# Tuning a nanobody against ribosomal RNA large subunit methyltransferase H

The target, from a Thermoleophilia bacterium: MQVQLARLDLIVVGAPGATYAAACADYERRLSRYVRSEVHEVKGEPLQRGDAAVLAAEGERITKVLDRLVPPGRGMGATAATIAICDPRGEQLTSEQLTERLLSASHLVLIIGGACGIAPDVDARARTSISFGRITMPHQLARVVATEQLYRAFRIARNEPYHH

The starting nanobody, numbered sequentially: QVQLVESGGGLVQAEGSLRLSCLVSGDTSDIQYIGWYRQAPGKQREFVARIDGNGNLLYADSVRGRFTISKDNSKKTLYLQMGSLQPEDTAVYYCRLRNSRFYWGQGTQVTVSS

Co-folded model of the target and the binder:
């Protein structure tokens, strides 16, 4: 298949911490060999503030990044950018289907929310929602999985050894 | 295959009330969120209210205390009871359903005159 993806932006809440930092760095570096990519870490909120407050604050921060990356149109059609969210209740796809879904746009913005999920206004801007399974996992682990699956998608699309 | 049809919009004076309905047809067995968004002229679509699969409610700050979201599962209908309406509530109101995919209705116009 032909890879159309020229730019990848990953928006994540928080930083990986000691447990996931090396894995995140490894796959993100591998991705940079295939595509112009950037990771945008937005500040998370303490869960003690309550779900509504956490969603609102994190949503505002994600929206500021998203508006910079994909400015909202005024009475115009959609841009070439695809905004996708990672969510356990999203579409469950094979690695081959992920390759077709995620590498076919010229610009992909992939959003991984915090523990309270993704604010409704951010959700409404997404064109697709993908799942890595119905299990619940920490969002920084989901970041490792997402970047590994994107790396795998490039190996599949280029017919390079990695995917079996 | 989900279809959403909104109704109940119209012209109302400030401080008035309206009730919007959204009839849901098709496969409704796996709803993650169902709710309302609105879009005023020249503005981005914005969140109004939603119900999740566990029945938890969420409201935008701008409508909390004035709007009430509810659903009747036997009628497969989502409602938005809008009270204390102000001119800034003027917008097209959209029903949205999310399961593993996203579905939008065509919208219903609400116009609040001062």
């Amino acid at each position: 298949m032909q890879v159309q993806l020229a730019r990848l932006d990953l928006i994540v809440v928080g930083a990986p911490g000691a447990t996931y930092a090396a894995a995140c760095a490894d796959y993100e570096r591998r991705l940079s060999r295939y595509v112009r990519s950037e990771v945008h870490e937005v500040k998370g909120e303490p869960l003690q503030r309550g779900d509504a407050a956490v969603l609102a604050a994190e949503g505002e921060r994600i929206t500021k990044v998203l508006d910079r990356l994909v400015p909202p149109g005024r009475g115009m059609g959609a841009t070439a950018a695809t905004i996708a969210i990672c969510d356990p209740r999203g579409e469950q796809l094979t690695s081959e289907q992920l390759t077709e879904r995620l590498l076919s746009a010229s610009h992909l913005v992939l959003i991984i929310g915090g523990a309270c999920g993704i604010a409704p206004d951010v959700d409404a801007r997404a064109r697709t929602s993908i799942s890595f399974g119905r299990i619940t996992m920490p969002h920084q682990l989901a970041r490792v999985v997402a970047t590994e699956q994107l790396y795998r998608a490039f190996r599949i699309a280029r017919n390079e050894p990695y995917h079996h | 295959q989900v279809q959403l049809v909104e109704s109940g919009g119209g012209l109302v004076q400030a401080e008035g009330s309206l009730r919007l309905s959204c009839l849901v047809s098709g496969d409704t067995s796996d709803i993650q969120y169902i709710g309302w968004y609105r879009q005023a002229p020249g503005k981005q679509r914005e969140f109004v209210a939603r119900i999740d699969g566990n029945g938890n409610l969420l409201y935008a700050d701008s409508v909390r205390g004035r709007f009430t979201i509810s659903k009747d599962n036997s009628k497969k209908t989502l409602y938005l009871q809008m009270g204390s309406l102000q001119p800034e509530d003027t917008a097209v109101y959209y029903c949205r359903l999310r399961n593993s995919r996203f579905y939008w209705g065509q919208g219903t116009q609400v116009t609040v005159s001062s």

Nothing here is measured: every structure and outcome is a computer prediction.

## Step 1: R96Y

Q: What happens when tyrosine replaces R96 in the binder's CDR3?

A: Predicted binding is about the same. The arginine forms a salt bridge with target D123 and hydrogen-bonds to its backbone. Tyrosine gives up the charge but still hydrogen-bonds to D123, which may compensate. The starting design remains the reference.

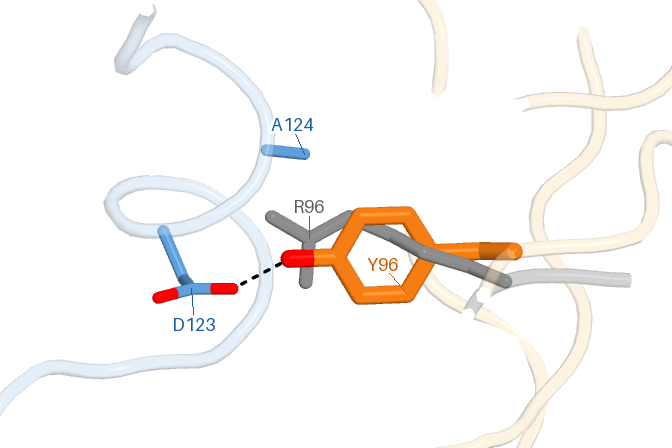
R96Y near target D123 and A124, with the old side chain gray, the new one orange and target residues blue. The close-ups each come from a single predicted structure, whose polar contacts are dashed; a bond that most other predictions lack is treated as absent in the text.

## Step 2: R101Y/F102M

Q: How do tyrosine and methionine fare further along CDR3?

A: The pair underperforms in silico and is dropped. Methionine touches the same target patch as phenylalanine, I85 and A126 through S129. Tyrosine rests against target E91 but cannot form the arginine's salt bridge. That loss is a plausible cause, though either swap could be responsible.

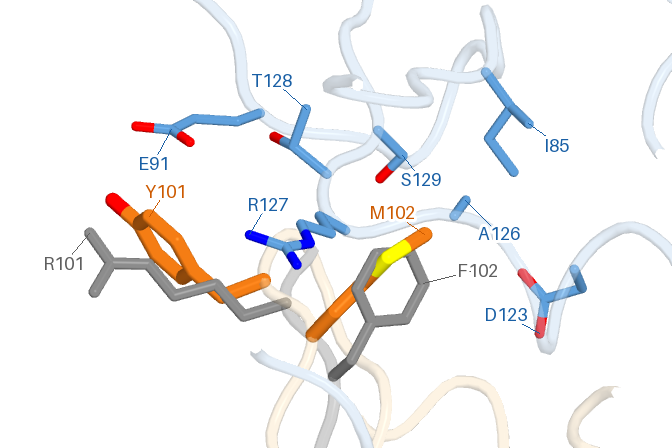
R101Y/F102M with target I85, E91, D123 and A126 through S129.

## Step 3: R50K

Q: What does exchanging one positive side chain for another do in CDR2?

A: It is predicted to weaken binding greatly. Binder R50 lies against target P120, whereas the lysine variant cannot be placed reliably on the target. Charge alone seems insufficient, and arginine's broad, flat tip may matter. R50 stays.

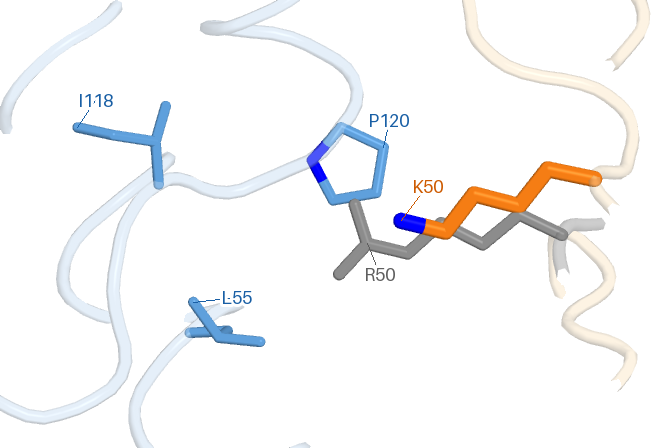
R50K near target L55, I118 and P120.

## Step 4: Q32D/S100H

Q: What follows from an aspartate in CDR1 and a histidine in CDR3?

A: The pair is predicted to strengthen binding and becomes the reference. Binder position 32 loses its hydrogen bond to target D87 but stays against target R89, whose charge should suit aspartate. S100 touched target G90 and E91, while H100 touches E91 and makes a backbone-to-backbone hydrogen bond with it. The nanobody also shifts, letting its Y33 hydrogen-bond to target D123. This step cannot divide the credit between the swaps.

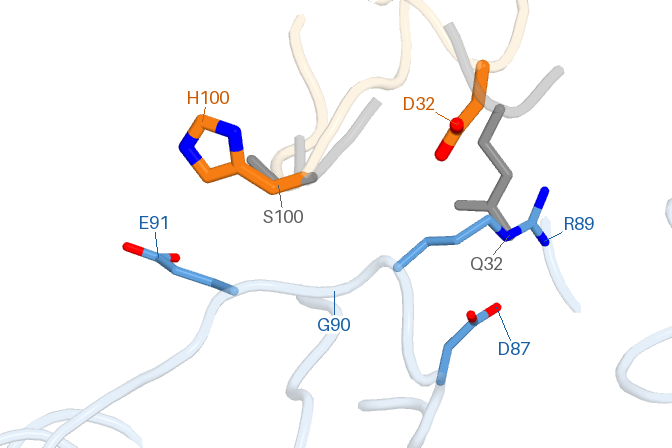
Q32D/S100H with target D87, R89, G90 and E91.

## Step 5: R96N/N99R

Q: What if an arginine and an asparagine trade places in CDR3?

A: The variant is a far poorer predicted binder and is discarded. Binder R96 made a salt bridge with target D123 and hydrogen bonds to the backbone of D123 and A126, while N99 only grazed target R89. Neither replacement holds a consistent contact. Asparagine may be too short at 96, or the new arginine may be repelled by R89.

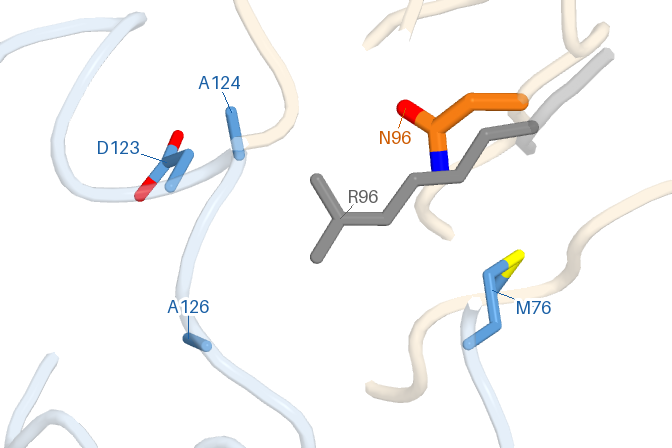
R96N near target M76, D123, A124 and A126.

## Step 6: D32N

Q: How does a neutral side chain of similar shape do at CDR1 position 32?

A: It underperforms in silico. Asparagine still touches target R89 and even hydrogen-bonds to it, but the nanobody moves and its Y33 lets go of target D123. Since the shape hardly changes, the negative charge appears to matter. D32 stays.

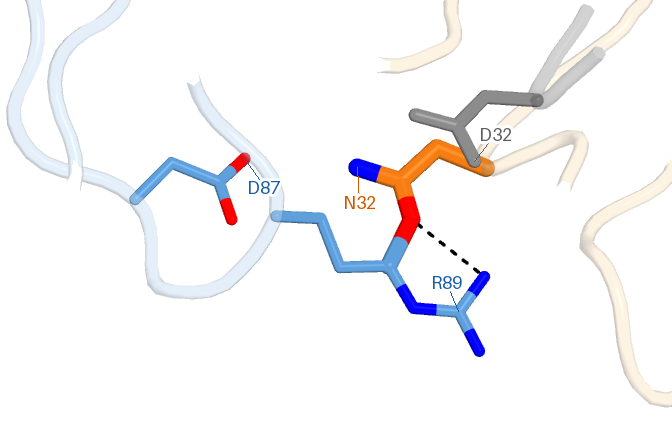
D32N beside target D87 and R89.

## Step 7: H100K

Q: What does lysine do at CDR3 position 100?

A: It performs about equally in silico, so the reference stands. The histidine's backbone hydrogen bond to target E91 disappears, and lysine only brushes target R89, G90, E91 and S129. That bond seems dispensable.

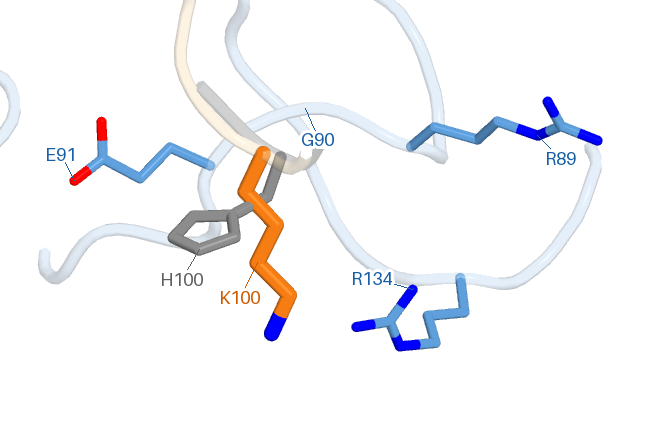
H100K near target R89, G90, E91 and R134.

## Step 8: H100A

Q: How does alanine fare at the same position?

A: It is predicted to weaken binding and is set aside. Like histidine, alanine touches target E91 and keeps the backbone hydrogen bond, so these contacts do not explain the decline.

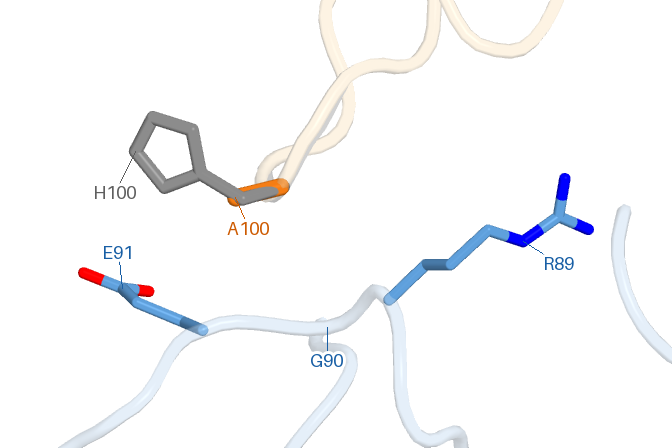
H100A near target R89, G90 and E91.

## Step 9: H100P

Q: What does proline do there?

A: It outperforms histidine in silico and becomes the reference. Lacking a backbone NH, proline gives up the hydrogen bond to target E91 and nestles against G90 and E91. The binder's framework R45 gains a hydrogen bond to the backbone of target A124. Proline's ring may hold CDR3 in a suitable shape.

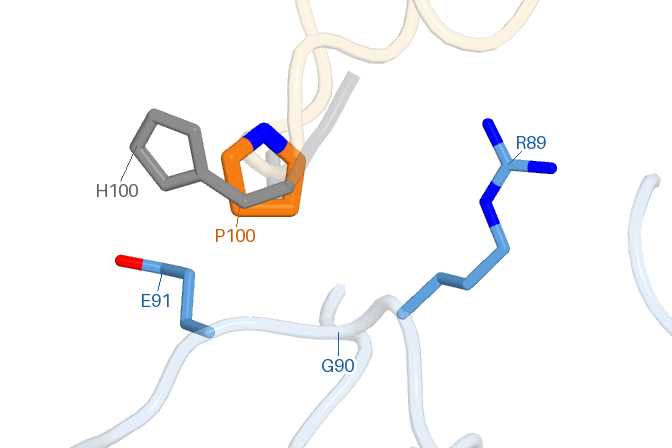
H100P near target R89, G90 and E91.

## Step 10: Y33P

Q: What does proline do at CDR1 position 33?

A: It is predicted to weaken binding sharply, so Y33 stays. Tyrosine hydrogen-bonds to target D123, while proline merely skims target R89. The nanobody shifts, and its framework loses hydrogen bonds to target D67, G73 and G75. Both the missing hydroxyl and a constrained backbone could contribute.

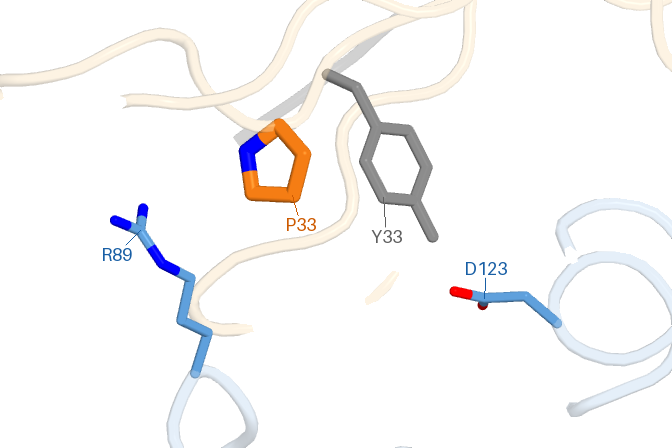
Y33P with target R89 and D123.

## Step 11: R96K/P100V

Q: How do lysine and valine fare together in CDR3?

A: They yield a poorer predicted binder and are not kept. Lysine retains the salt bridge to target D123 but loses the arginine's contacts with target M76 and A126. Valine restores the backbone hydrogen bond to target E91 but leaves G90 and lacks proline's rigidity. Either swap could account for the decline.

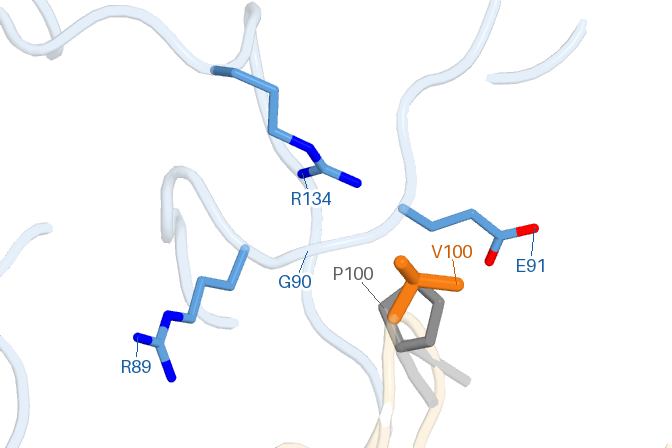
P100V near target R89, G90, E91 and R134.

## Step 12: F102K

Q: What happens when lysine replaces the aromatic ring at CDR3 position 102?

A: The variant underperforms badly in silico. Phenylalanine covers target A126 through S129. Lysine instead forms a salt bridge with target D123 and hydrogen bonds to S129 and nearby backbone. The nanobody shifts, and its Y33 loses D123. The new polar bonds apparently cannot replace the ring's fit, so F102 stays.

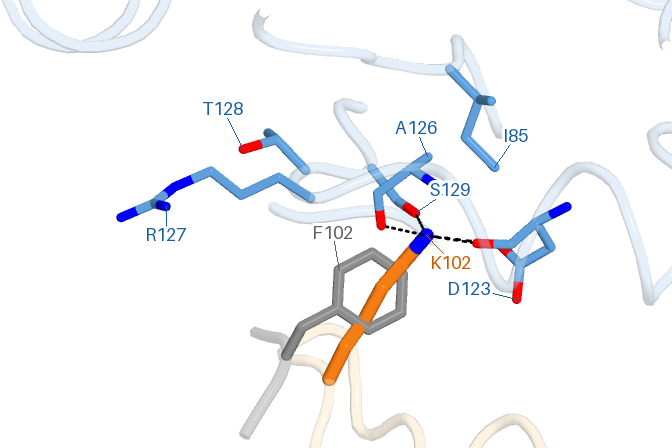
F102K with target I85, D123 and A126 through S129.

## Step 13: R101E/F102W

Q: What follows from a reversed charge and a larger ring in CDR3?

A: The pair is predicted to weaken binding severely and is dropped. Binder R101 paired with target E91 and F102 covered target A126 through S129, but the variant has no dependable placement. Glutamate may repel E91, or tryptophan may be too bulky.

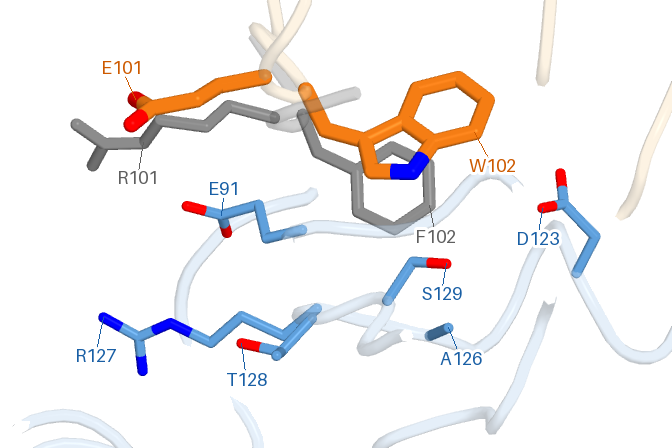
R101E/F102W laid onto the reference's pose, with target E91, D123 and A126 through S129.

## Step 14: D32I

Q: How does a hydrophobic side chain do at CDR1 position 32?

A: It makes a much poorer predicted binder and is not kept. In the current reference, D32 forms a salt bridge with target R89. Isoleucine preserves only the touch, and binder Q39 loses its hydrogen bonds to target G73 and G75. This again suggests that the charge matters.

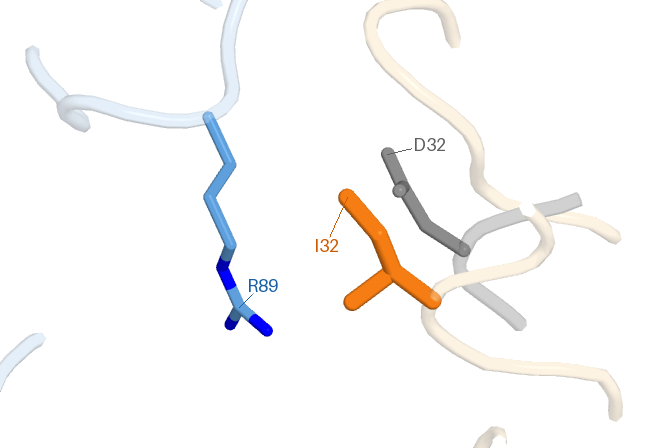
D32I beside target R89.

## Step 15: R101W

Q: What does tryptophan do at CDR3 position 101?

A: It underperforms by a wide margin in silico, with no reliable arrangement on the target. The binder's arginine bridges to target E91, despite lying near the target's own positively charged R101. Tryptophan cannot form that bridge, and its bulk may also interfere. Arginine stays.

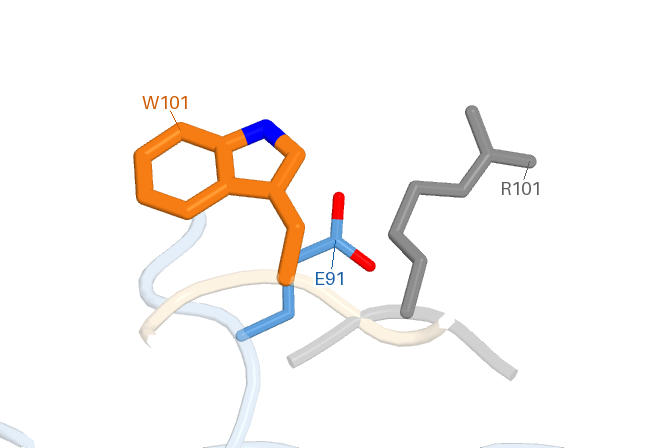
R101W beside target E91.

## Step 16: D32R

Q: What does reversing the charge at CDR1 position 32 do?

A: It is predicted to weaken binding greatly, so D32 stays. Arginine finds a salt bridge with target D87 but puts a positive charge beside target R89, the aspartate's former partner. The nanobody shifts, its Y33 and Q39 losing their hydrogen bonds. Repulsion from R89 may outweigh the new bridge.

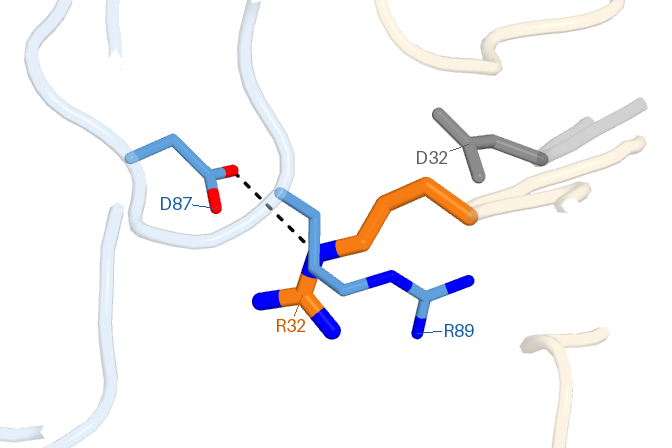
D32R beside target D87 and R89.

## Step 17: D32W/P100Q

Q: How do tryptophan in CDR1 and glutamine in CDR3 fare together?

A: The result is a far poorer predicted binder and is discarded. The swaps remove the aspartate that pairs with target R89 and the proline against target G90 and E91. The complex is too uncertain to show new contacts or to assign the blame.

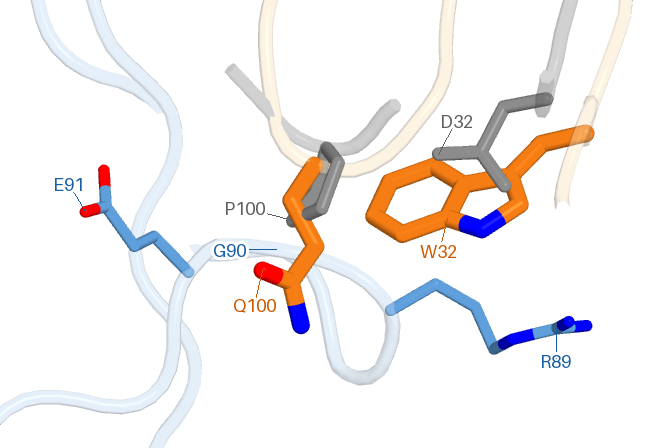
D32W/P100Q near target R89, G90 and E91.

## What this target wants

The best design comes from step 9 and carries Q32D/S100P relative to the start. It is a far better predicted binder, with a confidently modelled interface.

Its sequence: QVQLVESGGGLVQAEGSLRLSCLVSGDTSDIDYIGWYRQAPGKQREFVARIDGNGNLLYADSVRGRFTISKDNSKKTLYLQMGSLQPEDTAVYYCRLRNPRFYWGQGTQVTVSS

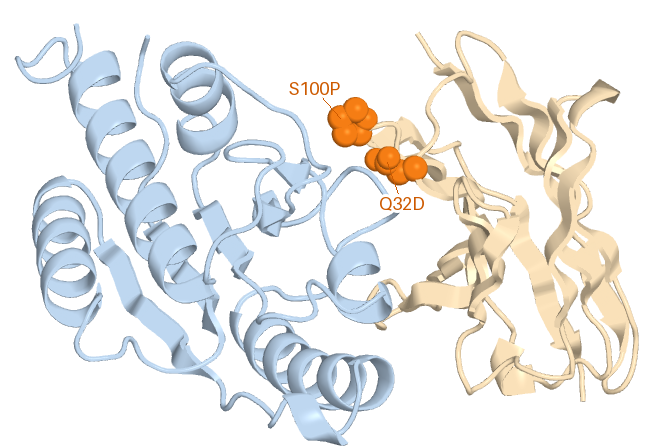
The final complex, with the target pale blue, the binder pale orange and the side chains that differ from the start as orange spheres.

The predictions favor matched charges on the binder: aspartate at 32 facing target R89, and arginine at 101 facing target E91. Target D123 is a hub, met by binder Y33, R50 and R96. Lysine cannot stand in at 50, while tyrosine is tolerated at 96 in the starting design. At 100 they favor proline against target G90 and E91, and at 102 phenylalanine over target A126 through S129.

Other modelled contacts are never tested by a swap. Binder R98 bridges to target D87, and binder F47 and L58 rest on target P120. The framework's Q39, Q44, R45, Y94 and W104 meet the target's V70 to G77 loop.

The predictions argue against neutral or positive replacements for the binder's D32, proline at 33, alanine at 100, tryptophan at 101 and lysine at 102. They also caution against prizing a new hydrogen bond or salt bridge on its own, since D32N, F102K and D32R each gain such a bond yet shift the nanobody and underperform in silico.